Look first at the lone tryptophan of our target, the cell cycle regulator GcrA from the Sinorhizobium/Ensifer group. It sits in a loop, between an isoleucine and a proline, on a surface that mixes hydrophobic and charged side chains. Every structure and binding effect we discuss is computed rather than measured.

Here is the target: MNEYQREFIPANAYDVQRLPYAKRLEELSPGECIWPINGGGPYLFCAAKAVGKYCPHHKARLIQKKGTHSHQ

And here is our starting design, a helical minibinder of 86 residues: SRRAFARMARRTGRSAVRLLARMRRSGSPDDLDEAIDVAEELADIHPNLNFFGLNELFREYDRIIDAYLDYIFRVREALARRAAAS

The binder's second helix runs across the target's L25, F45 and that tryptophan, W35. Its third helix meets the target's K53 and P30, and its first touches the target's Y4. Edits always name binder residues, and each mutant is built on the best design so far and compared with it.

What E40D+F52R does to predicted binding is reduce it sharply, leaving no reliable model of the complex. In the second helix, E40 lies against the target's L25, Y43 and F45, near the like charge of E26, while F52 rests on the target's F8. Aspartate keeps the charge with less reach, and arginine replaces an aromatic partner with a cation. Either could be costly.

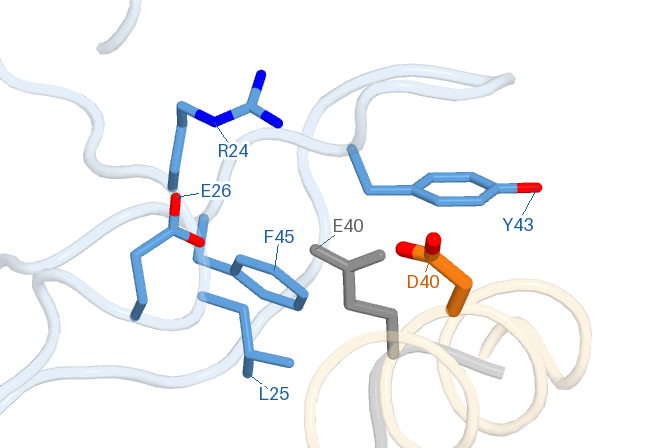
E40D beside the target's L25, E26, Y43 and F45, with the old side chain gray, the new one orange and the target blue. Here and below, any dashes link polar atoms that lie close in one sampled model; a bond that most other predictions lack is treated as absent in the text.

If the binder is edited by S1N+N50D+I65D, it is expected to bind far less strongly, and it finds no convincing pose. S1 has no steady partner, but N50 touches the target's L62, and I65 its I34 and K53. Putting carboxylates against hydrophobic side chains is a plausible cause.

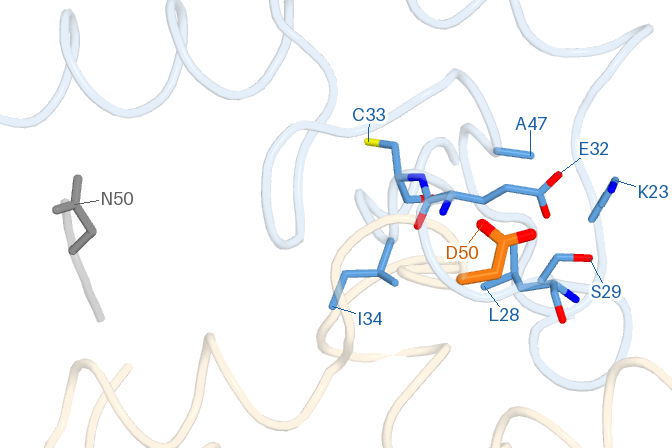
N50D, overlaid on the earlier pose, with the target's L28, S29, C33 and I34 drawn.

The R2K+M8L+L69I mutant is predicted to show weaker binding. Position 2 stays out of contact. M8 touches the target's Y4 and L69 its L25, and neither replacement keeps that contact. The binder's F73 also leaves the target's L28 and P30. Despite gains elsewhere, side-chain shape seems to matter even in conservative swaps.

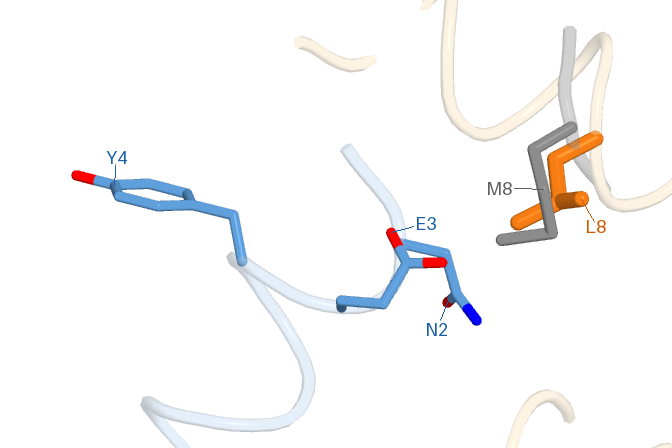
M8L near the target's N2, E3 and Y4.

For E40S+R59D+D62S, the predicted outcome is a gain of affinity. Serine 40 keeps the target's Y43 and F45 and removes the negative charge near its E26, which may relieve repulsion. Position 59 has no steady contact either way. Serine 62 still touches the target's K53, though without the salt bridge or backbone hydrogen bond, and the binder's N50 gains a hydrogen bond to the backbone of the target's I63. We cannot divide the credit, and we carry all three edits forward.

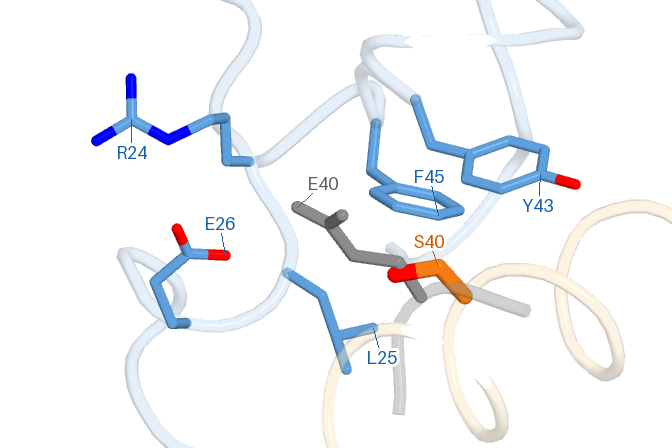
E40S among the target's L25, E26, Y43 and F45.

What L19K+R76G does to modelled binding is weaken it greatly, with no dependable pose. L19 has no steady target contact, but R76, in the third helix, hydrogen-bonds to the backbone of the target's E26. Glycine cannot supply that side-chain bond, and lysine 19 might disturb the binder's own fold.

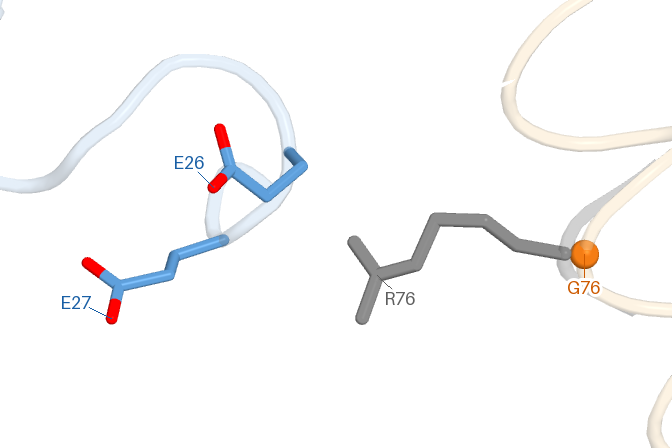
R76G, overlaid on the earlier pose, by the target's E26 and E27.

Edited by S40E+F58R, the binder is predicted to bind much less strongly, and its placement becomes uncertain. S40 sits against the target's Y43 and F45, while F58 only grazes its Y54, L62 and Q72. The starting design accommodates glutamate 40, so suspicion also falls on exchanging a hydrophobic ring for arginine.

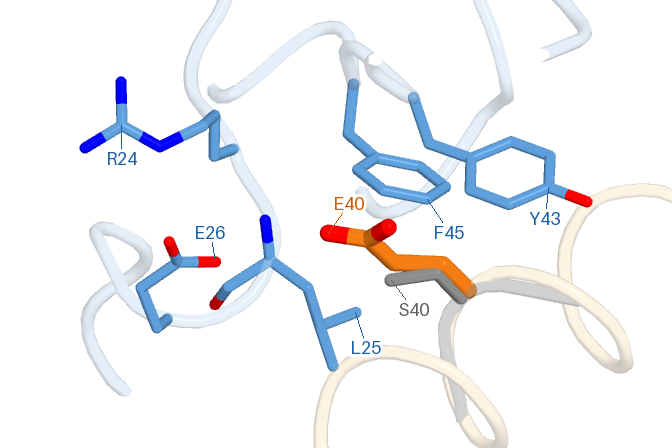
S40E, overlaid on the earlier pose, near the target's L25, E26, Y43 and F45.

The S26A+I36T mutant is expected to show stronger binding. Position 26, in the first helix, stays off the target, though alanine generally favors a helix. I36 touches only the target's E26 at this stage, whereas threonine reaches L25 too, and its small, partly polar side chain may suit that mixed surface. The binder's R76 gains a hydrogen bond to the backbone of the target's L28. We keep both edits.

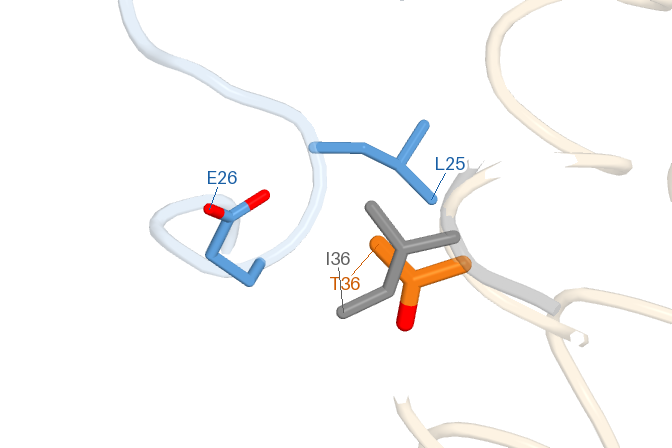
I36T against the target's L25 and E26.

For T36H+A43I+D66W, the prediction is a large loss of affinity, without a credible complex. T36 lies on the target's L25 and E26, A43 lies on its F45, and D66 forms a salt bridge with its K53. All three grow, and the bridging charge disappears, so crowding and lost attraction are both candidates.

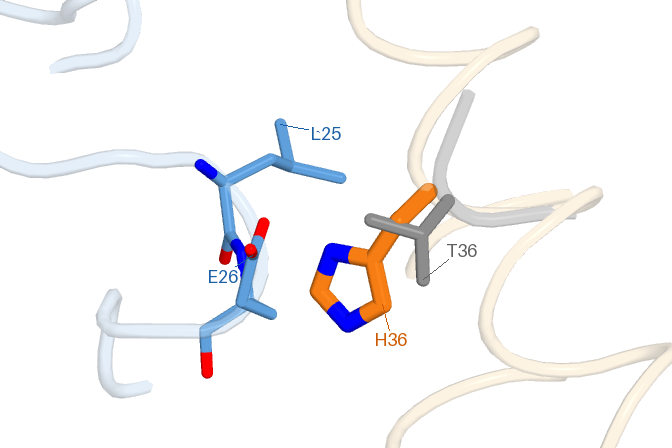
T36H, overlaid on the earlier pose, by the target's L25 and E26.

What D44Y+N48H does to predicted binding is essentially nothing. Tyrosine 44 keeps the target's P36 and Y43 and adds F8 and G39, while position 48 moves from the target's I9 to F8. Touching more surface brings no evident benefit, and we keep neither edit.

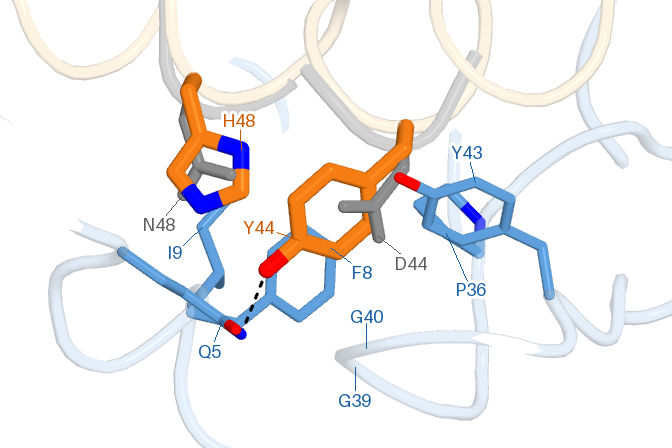
D44Y+N48H with the target's F8, I9, P36, G39 and Y43.

With N48F+F51Y+S62E, the binder is expected to bind less strongly. Phenylalanine 48 spreads from the target's I9 onto Y4, Q5 and F8, and tyrosine 51 trades the target's I63 for F8. Glutamate 62 touches the target's K53 but lacks the backbone hydrogen bond that serine has by now formed, and the binder's R76 loses its bond to the target's L28. Those losses may outweigh the added aromatic contact.

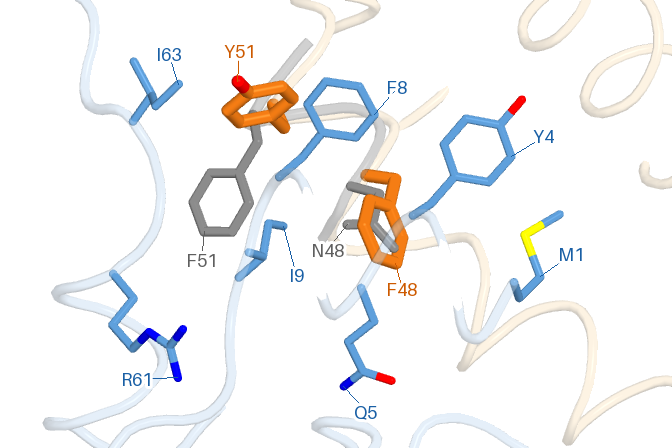
N48F+F51Y with the target's Y4, Q5, F8, I9 and I63.

The S40Y+N48I mutant is predicted to bind far more weakly, and no trustworthy pose emerges. S40 fits against the target's Y43 and F45, and N48 against its I9. Tyrosine may be too bulky for the first spot, and branched isoleucine may be awkward in the second.

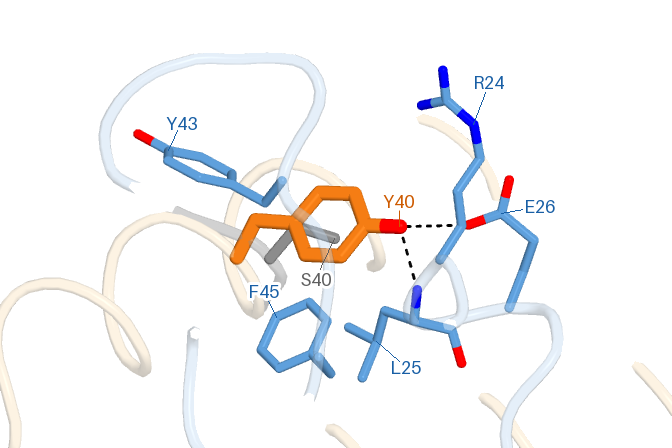
S40Y beside the target's L25, E26, Y43 and F45.

For F51W+D59A, we get a steep predicted drop in affinity and no settled complex. F51 contacts the target's I9 and I63, where tryptophan may not fit. D59 by this point has a salt bridge with the target's K65, which alanine cannot make.

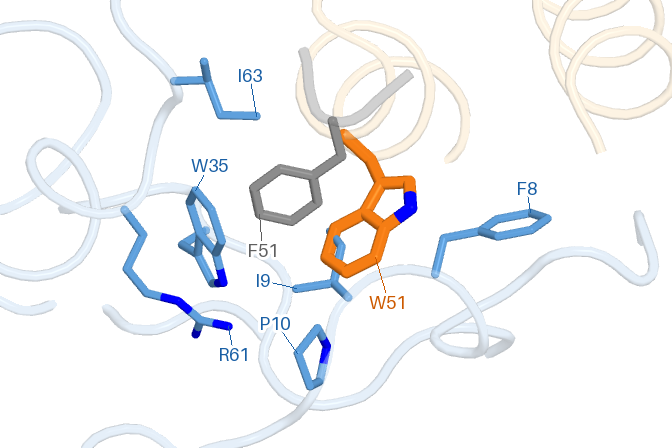
F51W, overlaid on the earlier pose, near the target's F8, I9, W35 and I63.

What F51M+F52V does to computed binding is very little. Methionine 51 keeps the target's I9 and I63 and adds R61 and L62, while valine 52 still meets its F8. Apparently neither position needs an aromatic ring. The best design so far stands.

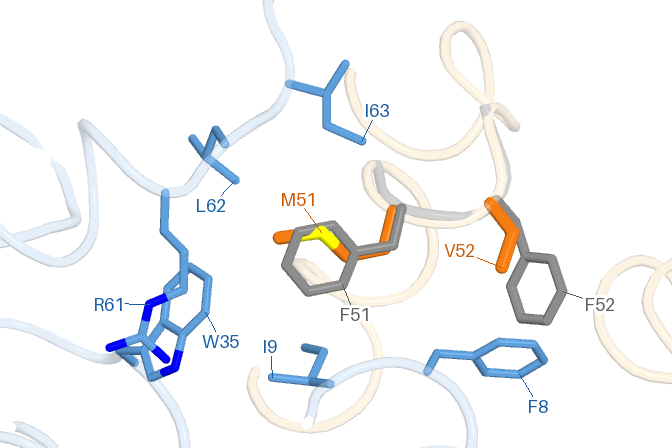
F51M+F52V with the target's F8, I9, R61, L62 and I63.

If we apply D44G+F51A, the binder is predicted to bind more strongly. Glycine 44 only brushes the target's P36 and Y43, where aspartate sat against them, and alanine 51 keeps the target's I9 but gives up I63. The binder's S40 shifts from the target's Y43 to L25. Smaller residues may let the second helix settle better, though the contacts alone do not explain the gain. Both edits go forward.

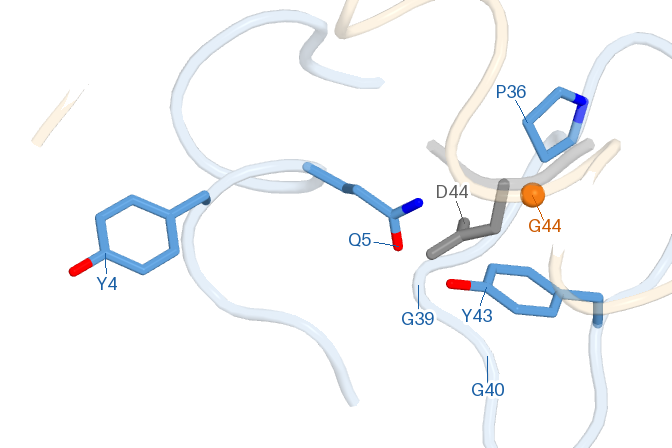
D44G near the target's P36, G39 and Y43.

The A43L+N50S+F73I mutant is expected to show much weaker binding. Leucine 43 adds the target's I34 to F45. But serine 50 hardly reaches the target's L62 and loses the hydrogen bond to its I63 backbone, and isoleucine 73 drops the target's S29 and P30. Shortened side chains seem to release useful anchors, while leucine may also displace the helix.

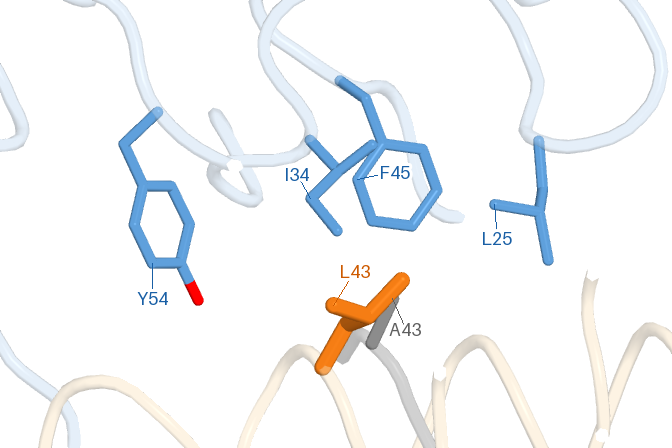
A43L among the target's L25, I34, F45 and Y54.

For I45A+R76A, the predicted outcome is a severe loss of affinity, with no reliable placement. I45 has no steady target contact, though it could support the fold. Alanine 76 cannot make arginine's hydrogen bond to the backbone of the target's L28. This echoes the glycine mutant, although neither tests position 76 alone.

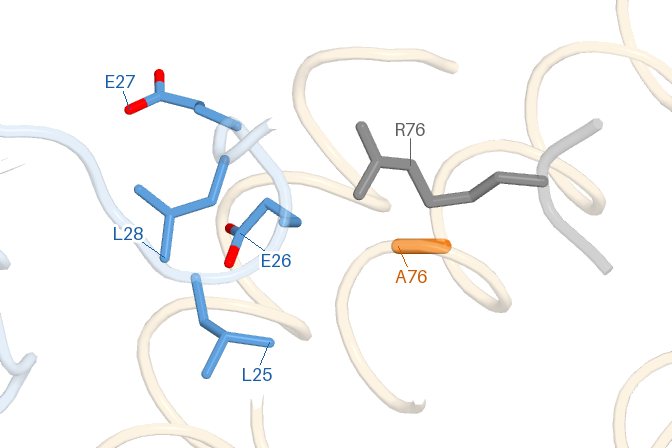
R76A, overlaid on the earlier pose, by the target's E26, E27 and L28.

Our best design overall therefore carries S26A+I36T+E40S+D44G+F51A+R59D+D62S. It has a confidently modelled interface and is predicted to bind far better than the start.

Its sequence is: SRRAFARMARRTGRSAVRLLARMRRAGSPDDLDEATDVASELAGIHPNLNAFGLNELFDEYSRIIDAYLDYIFRVREALARRAAAS

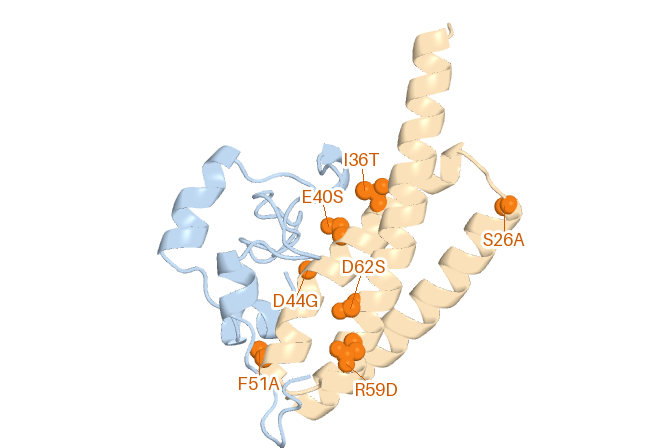
The final complex, with the target pale blue, the binder pale orange and the changed side chains as orange spheres.

So what does this target want? Remembering that edits come in groups, the predictions favor small residues along the binder's second helix: threonine 36, serine 40 and alanine 43 over the target's L25, E26 and F45, with glycine 44 and alanine 51 farther along. They favor hydrophobic side chains at binder positions 52, 58, 65 and 73, facing the target's F8, L62, K53 and P30 respectively, and the binder's P47 stays against that tryptophan, W35.

They also favor keeping the polar anchors: the binder's N50 and R76 bonding to the target's backbone at I63 and L28, and its S62 and D66 holding the target's K53. They argue against a negative charge near the target's E26, new charges on hydrophobic contacts, extra bulk at binder positions 36, 40, 43 and 51, and trimming an anchor to gain packing elsewhere.